# Designing a minibinder against a Scytonema hofmannii low-complexity protein

The target was a low-complexity protein from Scytonema hofmannii, or possibly one domain of it.

Target sequence: MEADFTGANLNGVHLANANVGLATFNRASMRQICLQYALFINGYCKDALLEEANLTGAELAGFLFFGSCLNRAVLRKVKADNTGFNRAMMVQADLQGGSFVGATFNKADLTQANLTSGDFSQADFREAKLDGVNWDDTLLKDALFDPRV

Starting binder: QPKKILERTTQAPKGLTRAELAQEALILNSKVILEVLENFDDLAAVADLLEVRKILYRISQQKNDSGDVEITIKDVVATVKQSGKITIRVEVN

Co-folded model of the target and the binder:
């Protein structure tokens, strides 16, 4: 539960429904990792590679993905309240229907990400790249954005 | 280079149990980690904050306990008061 996977190669590993809370994945390679419905609460990874990871339905509350690459990752219907995506690459990531209340996306690249039907209340998008984001049916109460001139 | 003190305090809602206050402290712990990463790039401080995080998580799972909490890991001090006052102090380079 508190395992250290720093620098590990976990590409394509099948960890669906696993309890991996408090684990660290700094600089781990987790391309196409299968984490559907995993408990991933309060973990930490810096500069990890999660391209095309499948996190559908995962419980990510409090997890920190600082500087990690989640391009094209699937985060549909996740429970990700207070999760940190600061400086993360999330180009074309699918966040549809997830809960991201209080999550932080400062300096993240969300270009062309799908945020439809998600709850981003109180989320922090300041300094994020938001070009092409799909906002249909999103909840944005008290979300923070860069000011416009 | 002299060390700098980063101290952050939050006030949790009244009436929370110790376990619930630990959950609030985990939120503040995350904010402090992110601030250290962003502004100081002090990975040793982050490691110590992560150890504090592990302890806070265990406390959040112990729903029978009460009382103030103080956690010290090297240069990191976290306090969680029954009043709801939560403080994390860290020395950074």
């Amino acid at each position: 539960m508190e395992a250290d996977f720093t620098g590990a190669n976990l590409n394509g590993v099948h960890l669906a429904n696993a309890n991996v809370g408090l684990a660290t994945f700094n600089r781990a390679s987790m391309r196409q990792i299968c984490l559907q419905y995993a408990l991933f609460i309060n973990g930490y990874c810096k500069d990890a590679l999660l391209e095309e990871a499948n996190l559908t339905g995962a419980e990510l509350a409090g997890f920190l993905f600082f500087g990690s690459c989640l391009n094209r990752a699937v985060l549909r219907k996740v429970k990700a309240d207070n999760t940190g995506f600061n400086r993360a690459m999330m180009v074309q990531a699918d966040l549809q229907g997830g809960s991201f209340v209080g999550a932080t996306f400062n300096k993240a690249d969300l270009t062309q990400a799908n945020l439809t039907s998600g709850d981003f209340s109180q989320a922090d998008f300041r300094e994020a790249k938001l070009d092409g984001v799909n906002w249909d049916d999103t909840l944005l109460k008290d979300a923070l954005f860069d000011p416009r001139v | 280079q002299p060390k700098k003190i980063l101290e952050r305090t939050t006030q949790a809602p009244k009436g929370l149990t110790r376990a619930e206050l630990a959950q609030e402290a985990l939120i503040l712990n995350s904010k402090v980690i992110l601030e250290v990463l962003e502004n100081f790039d002090d990975l040793a401080a982050v490691a110590d904050l992560l150890e504090v995080r592990k302890i806070l998580y265990r406390i959040s799972q112990q729903k029978n306990d009460s009382g103030d909490v103080e956690i010290t890991i090297k240069d990191v001090v976290a306090t969680v008061k029954q009043s709801g006052k939560i403080t994390i102090r860290v020395e950074v380079n």

All structures and binding outcomes here were computed, not measured.

## The two helices and the target's aromatic patch

The first variant put tyrosine in place of the binder's Leu37, isoleucine in place of Leu50 and glutamine in place of Arg53. Leu37 had rested on the target's Tyr44, Lys46 and Phe66, Leu50 on Tyr44, and Arg53 had hydrogen-bonded to the target backbone at Asn42 and Gly62. Relative to the starting design, the swaps were predicted to strongly disfavor complex formation. No reliable binding arrangement emerged; crowding by tyrosine or loss of arginine's reach could have been responsible.

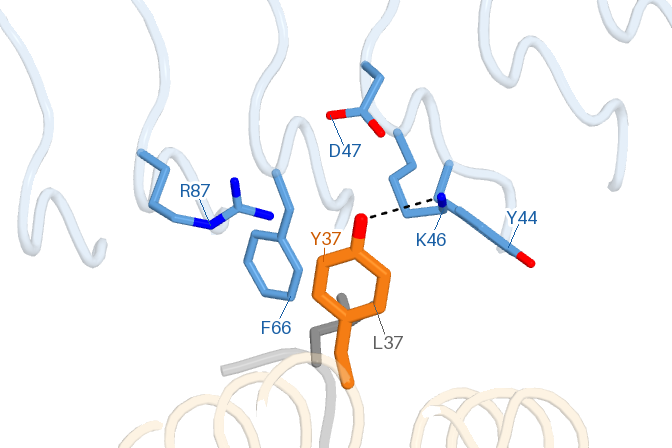
Tyrosine in place of Leu37 near target Tyr44, Lys46 and Phe66, with the old side chain gray, the new one orange and target residues blue. Dashes in these pictures mark polar contacts in a single prediction; a bond that most other predictions lack is treated as absent in the text.

Next came isoleucine in place of Leu26, which grazed target Asn42, and methionine in place of Tyr57, which lay against target Leu22. In predicted binding, the advantage went to the incumbent, still the starting design. Ile26 remained marginal, Met57 touched both Leu22 and Asn42, and the binder's Arg53 and Lys54 gained polar contacts. The contacts did not explain the loss.

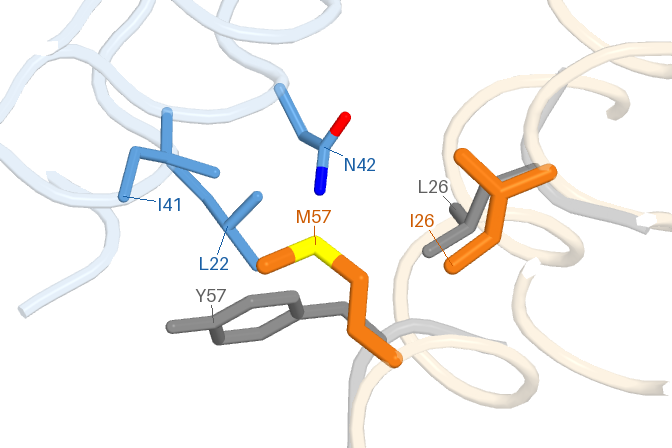
Methionine in place of Tyr57 and isoleucine in place of Leu26, with target Leu22, Ile41 and Asn42.

Another variant had glutamine in place of Leu34, which sat on target Leu64 and Asn86, and threonine in place of Tyr57, the neighbor of target Leu22. It performed worse than the incumbent in the model. Gln34 added contact with target Phe66 and a hydrogen bond to Thr104, and Thr57 still reached Leu22. However, the binder's Leu37 and Val46 came off target Tyr44, and the new hydrogen bond may not have repaid that lost packing.

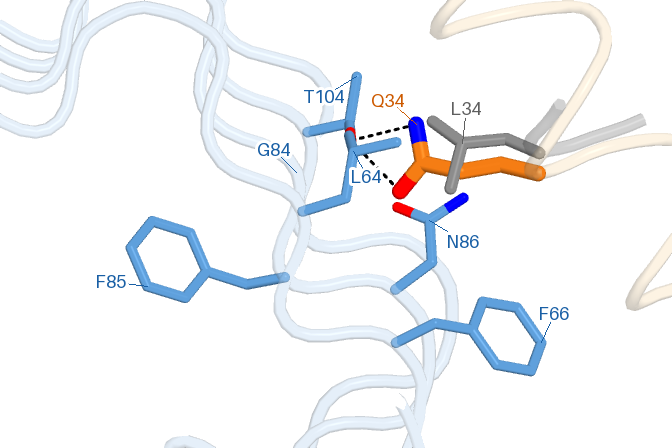
Glutamine in place of Leu34, with target Leu64, Phe66, Asn86 and Thr104.

Alanine in place of Leu37 was then combined with glutamate in place of Leu43 and lysine in place of Glu91. Leu37 had spanned target Tyr44, Lys46 and Phe66, Leu43 had leaned on Lys46, and Glu91 had no steady contact. These swaps were predicted to favor complex formation, and all three were carried forward.

Ala37 touched only Phe66, Lys91 stayed out of contact, and Glu43 formed salt bridges with target Arg27 and Lys46. The binder's Asp41 also paired with Lys46, Ile33 reached target Tyr44, and Arg53 added a hydrogen bond to target Asn42. An acid probably suited this basic spot better than leucine, and alanine may have let the helix settle closer, though neither swap was tested alone.

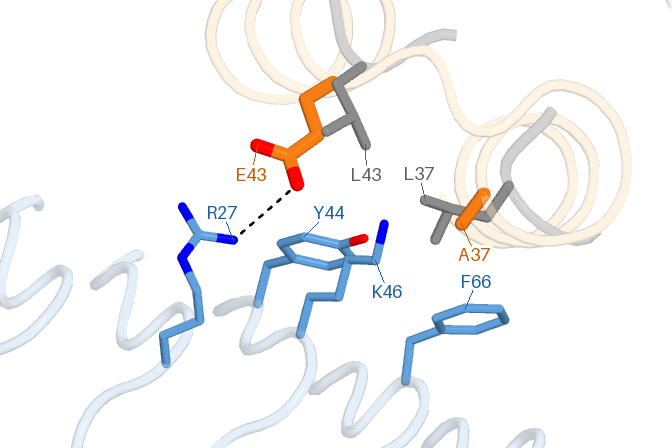
Alanine in place of Leu37 and glutamate in place of Leu43, with target Arg27, Tyr44, Lys46 and Phe66.

## Outside the contact surface

The following variant placed leucine in place of the binder's Ala22, and aspartate in place of both Ser83 and Lys85. None had steadily touched the target. Predicted binding gave the new incumbent a large advantage. The replacements made no steady contact either, yet the binder's Lys54 lost target Glu2, and Tyr57 lost target Met1 and Ile41. An indirect effect on the binder's fold was possible, but the cause was unclear.

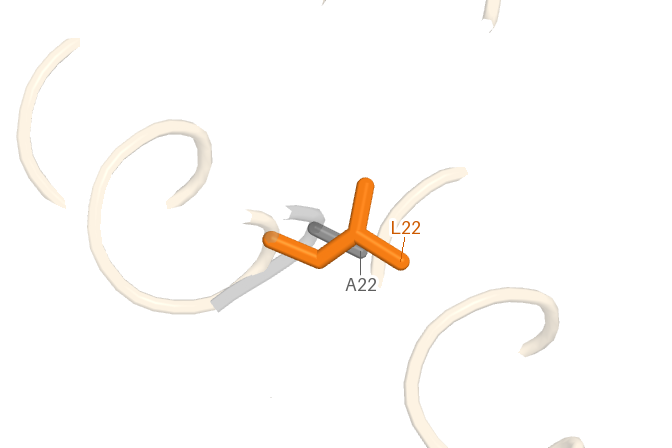
Leucine in place of the binder's Ala22, with no target residue close enough to be drawn.

## Around the target's Phe66 and Arg87

Tryptophan in place of Glu38 came with serine in place of Tyr57. Glu38 had touched target Phe66 and formed salt bridges with Arg87 and Lys107, while Tyr57 had covered target Met1, Leu22 and Ile41. This form was computed to perform far worse than the incumbent. Trp38 lay against Arg87, Asn106 and Lys107 but could not pair with their charges, and Ser57 offered only a hydrogen bond to target Asn42. Losing charge pairing at one end and hydrophobic cover at the other probably both hurt.

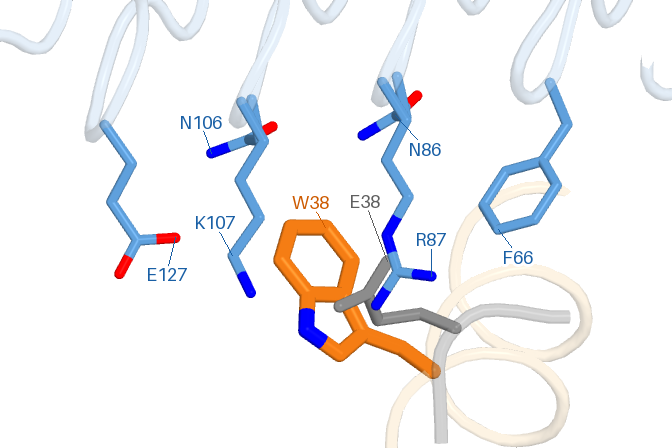
Tryptophan in place of Glu38, with target Phe66, Arg87, Asn106 and Lys107.

Phenylalanine in place of Leu34 and methionine in place of Arg53 altered the residue on target Leu64 and Asn86 and the one bonded to target Asn42 and Gly62. The pair appeared to strongly disfavor complex formation in the model, which could not place the binder with confidence. Methionine cannot donate arginine's hydrogen bonds, and the ring may have fitted poorly.

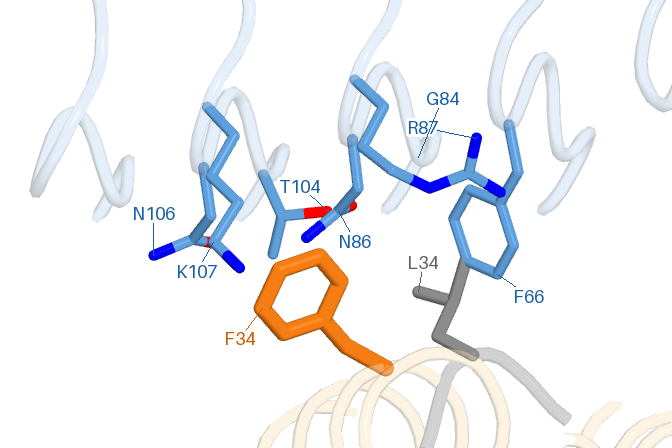
Phenylalanine in place of Leu34, with target Phe66, Gly84, Asn86 and Thr104.

The next variant used tyrosine in place of Leu34, leucine in place of Ala37 and methionine in place of Glu38. The old residues had covered target Leu64, Asn86 and Phe66, with Glu38 bridging to Arg87 and Lys107. The predicted advantage lay heavily with the incumbent. Tyr34 traded Leu64 for Phe66, Leu37 reached target Lys46, and Met38 merely rested on Arg87. The binder's Asp41–target Lys46 and Glu43–target Arg27 bridges also vanished, so weakened charge pairing was a likely cause.

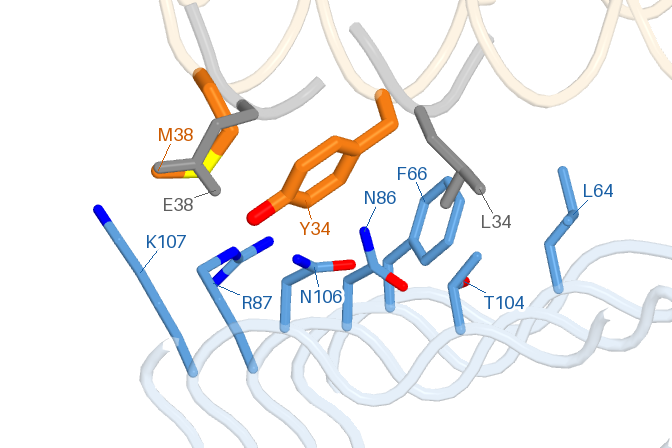
Tyrosine in place of Leu34 and methionine in place of Glu38, with target Leu64, Phe66, Arg87 and Lys107.

Then came aspartate in place of Glu38, the partner of target Phe66, Arg87 and Lys107, and lysine in place of the binder's Ala44, which had no steady contact. This form performed better than the incumbent in the prediction, and both swaps were kept. Asp38 preserved the packing and salt bridges and added a backbone hydrogen bond to Arg87. The shorter acid may have allowed a closer approach, although Lys44, still out of contact, could have helped indirectly.

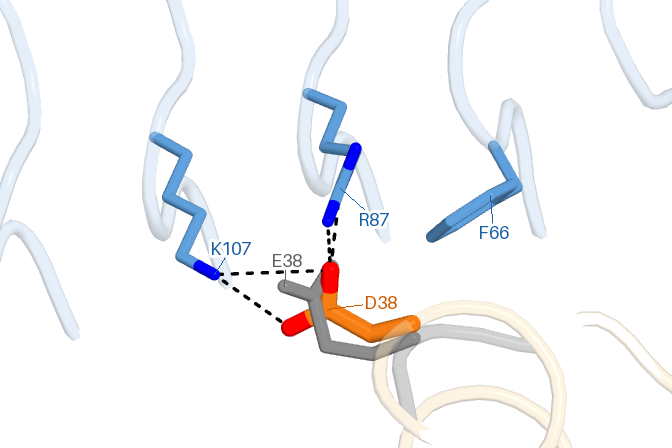
Aspartate in place of Glu38, with target Phe66, Arg87 and Lys107.

Glutamate in place of Lys4, leucine in place of Ala37 and glutamate in place of Asp38 followed. Lys4 had no steady contact, Ala37 touched target Phe66, and Asp38 held Arg87 and Lys107. Relative to the updated incumbent, the swaps were predicted to disfavor complex formation. Glu4 remained uninvolved, and Glu38 kept the salt bridges without the backbone bond. Leu37 regained target Tyr44 and Lys46, but the binder's Ile33 lost Tyr44 and Glu43 lost target Arg27. Both losses had accompanied the earlier return to leucine, suggesting that bulk here displaced neighboring contacts.

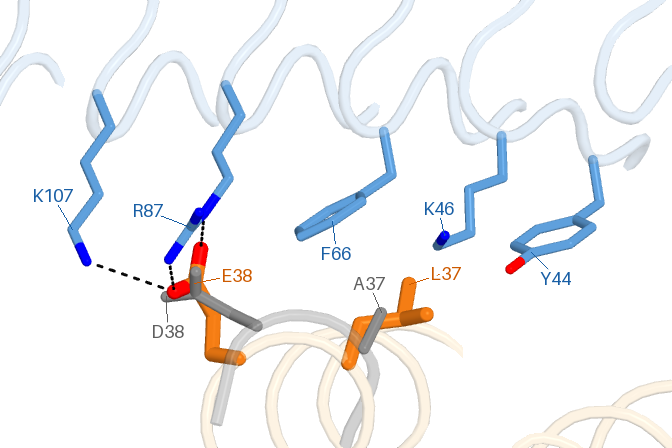
Glutamate in place of Asp38 and leucine in place of Ala37, with target Tyr44, Lys46, Phe66, Arg87 and Lys107.

## The hydrophobic center and its charged rim

One variant combined glutamate in place of Leu26, tyrosine in place of Leu34 and asparagine in place of Val46. These had respectively skimmed target Asn42, packed against Leu64 and Asn86, and rested on Tyr44. In predicted binding, the incumbent won by a wide margin. No dependable complex was modelled, perhaps because polar groups had entered a largely hydrophobic contact.

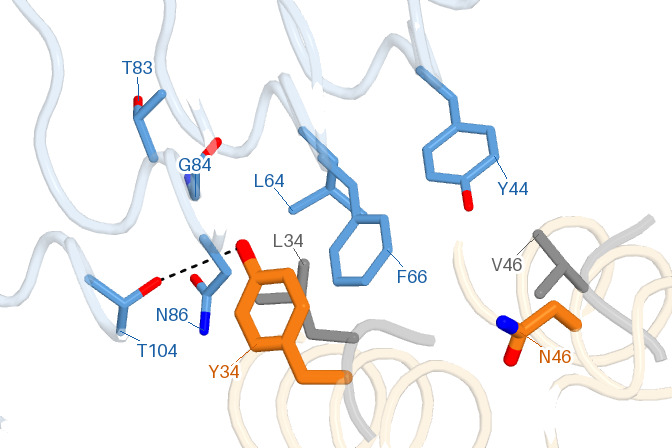
Tyrosine in place of Leu34 and asparagine in place of Val46, with target Tyr44, Leu64, Phe66 and Asn86.

Another had glutamate in place of Asp38, asparagine in place of Asp41 and arginine in place of Glu43. Asp38 had paired with target Arg87 and Lys107, Asp41 with Lys46, and Glu43 with Arg27 and Lys46. This form was expected to perform far worse than the incumbent, and its placement was uncertain. Neutralizing one acid and reversing another's charge probably turned attraction into repulsion near Lys46.

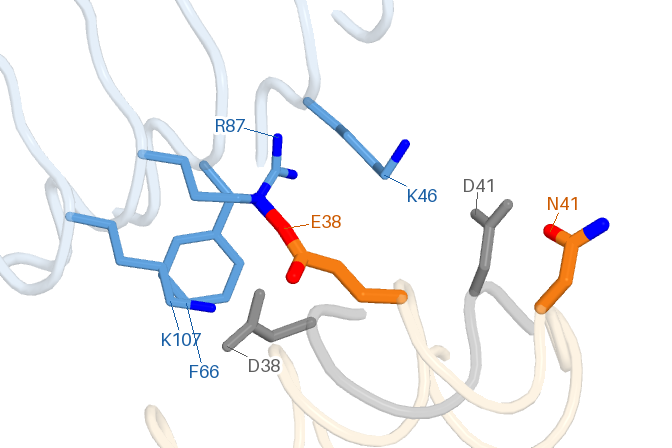
Glutamate in place of Asp38 and asparagine in place of Asp41, with target Lys46, Phe66, Arg87 and Lys107.

Phenylalanine in place of both Ile33 and Arg53 was tried with aspartate in place of Glu43. Ile33 had contacted target Tyr44 and Leu64, Arg53 had bonded to Asn42 and Gly62, and Glu43 to Arg27 and Lys46. The swaps were predicted to strongly disfavor complex formation, with no trustworthy docking. Phe53 could not supply the side-chain hydrogen bonds, and the shorter acid may have fallen short of its partners.

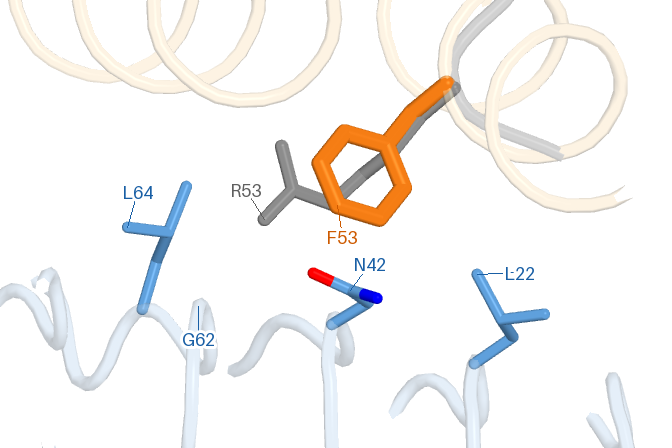
Phenylalanine in place of Arg53, with the variant laid onto the earlier design's pose beside target Leu22, Asn42, Gly62 and Leu64.

Next were tyrosine in place of both Leu34 and Glu43, and tryptophan in place of Arg53. The originals had engaged target Leu64 and Asn86, Arg27 and Lys46, and Asn42 and Gly62, respectively. The computed advantage went overwhelmingly to the incumbent. The variant found no convincing position, plausibly because bulky rings had replaced both a fitted leucine and charged anchors.

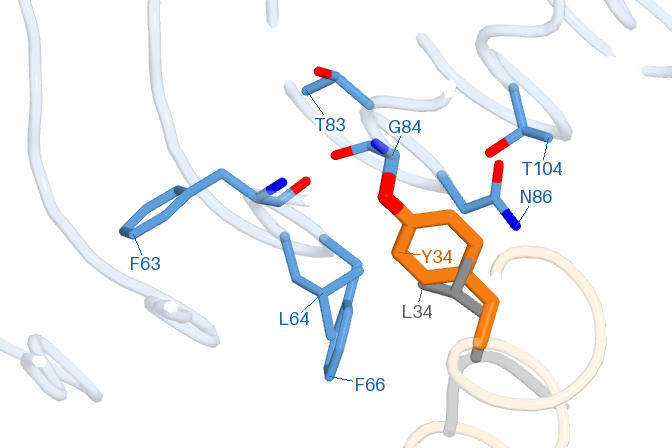
Tyrosine in place of Leu34, with target Leu64, Phe66, Asn86 and Thr104.

## Packing along the helices and the target's Glu2

Isoleucine in place of Ala37, which touched target Phe66, came with glycine in place of Lys54, which lay against target Glu2. This form performed far worse than the incumbent in the model, and its binding mode was unresolved. Branched isoleucine may have crowded Phe66, while glycine tends to destabilize helices.

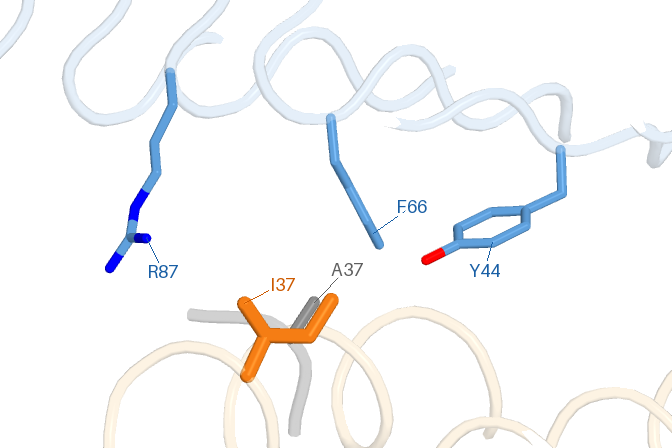
Isoleucine in place of Ala37, with target Tyr44, Phe66 and Arg87.

Alanine in place of Leu34 and glutamate in place of Asp41 changed the contacts with target Leu64 and Asn86, and with Lys46, respectively. They were predicted to strongly disfavor complex formation. Ala34 only brushed target Phe66 and Asn86, Glu41 had no steady partner, and the binder shifted. Its Ser30 left Leu64, and Ala37 and Asp38 left Phe66. Leucine's bulk and aspartate's geometry may both have helped seat the helix.

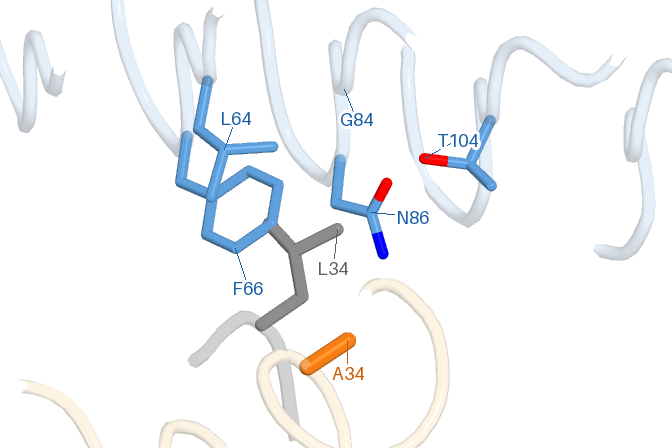
Alanine in place of Leu34, with target Leu64, Phe66 and Asn86.

A further variant had glycine in place of Ala37, isoleucine in place of Val46 and tyrosine in place of Arg58. The old residues had touched target Phe66, rested on Tyr44 and formed a salt bridge with Glu2, respectively. Predicted binding greatly favored the incumbent. Ile46 kept Tyr44, but Gly37 scarcely reached Phe66, the binder's Asp38 lost that ring, and Tyr58 had no steady contact. Thinner packing and the missing bridge were plausible causes.

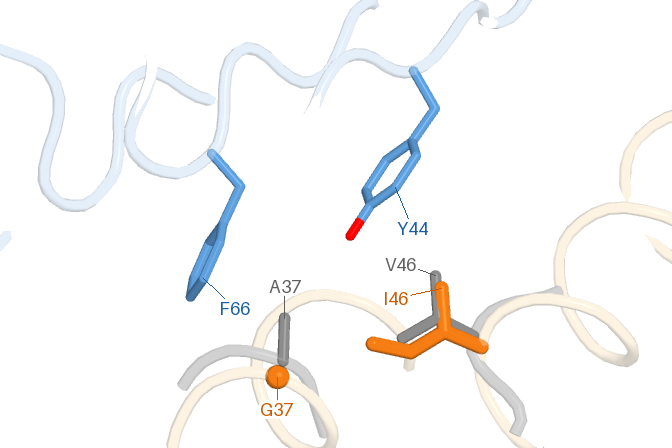
Glycine in place of Ala37 and isoleucine in place of Val46, with target Tyr44 and Phe66.

Isoleucine in place of Leu50, on target Tyr44, was paired with lysine in place of Arg58, the partner of target Glu2. This form was computed to perform worse than the incumbent. Ile50 still met Tyr44, but Lys58 only grazed Glu2. Arginine's longer reach may have mattered, though a cost from isoleucine could not be excluded.

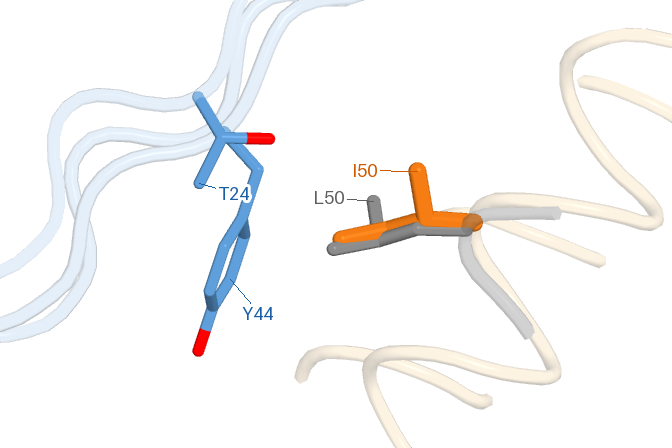
Isoleucine in place of Leu50, with target Thr24 and Tyr44.

## The interface as a whole

The best design carried Ala37, Asp38, Glu43, Lys44 and Lys91. It was predicted to bind far better than the start, with a confidently modelled interface.

Final binder: QPKKILERTTQAPKGLTRAELAQEALILNSKVILEVADNFDDEKAVADLLEVRKILYRISQQKNDSGDVEITIKDVVATVKQSGKITIRVKVN

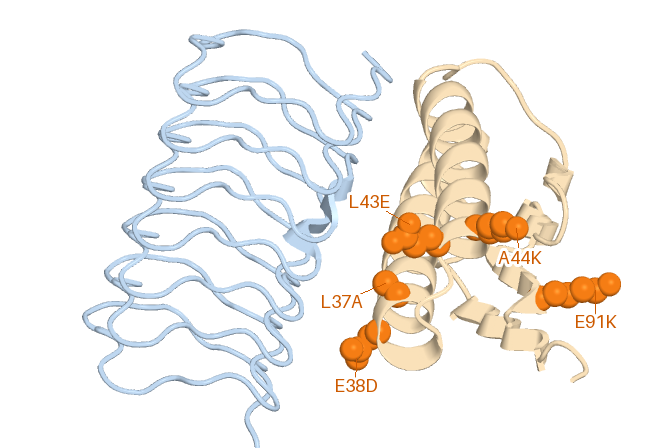
The final complex, with the target pale blue, the binder pale orange and side chains that differ from the start as orange spheres.

The predictions favored a hydrophobic center with charge pairs around it. The binder's Ile33, Leu34, Val46 and Leu50 covered target Tyr44 and Leu64, supported by Ser30 on Leu64 and Ile27 on target Asn82. Leucine was preferred at 34 and alanine at 37, against target Phe66. On the rim, the favored binder residues were acids: Asp38 for target Arg87 and Lys107, Asp41 for Lys46, and Glu43 for Arg27 and Lys46. Along the second helix, Arg53 bonded to target Asn42 and Gly62, Tyr57 covered Leu22 and Ile41, and Lys54 and Arg58 met Glu2.

The predictions argued against aromatic, polar or tiny residues at binder position 34, bulk or glycine at 37, removing the rim's negative charges, and replacing Arg53, Tyr57 or Arg58. Because every variant combined swaps, these preferences remained inferences about individual positions.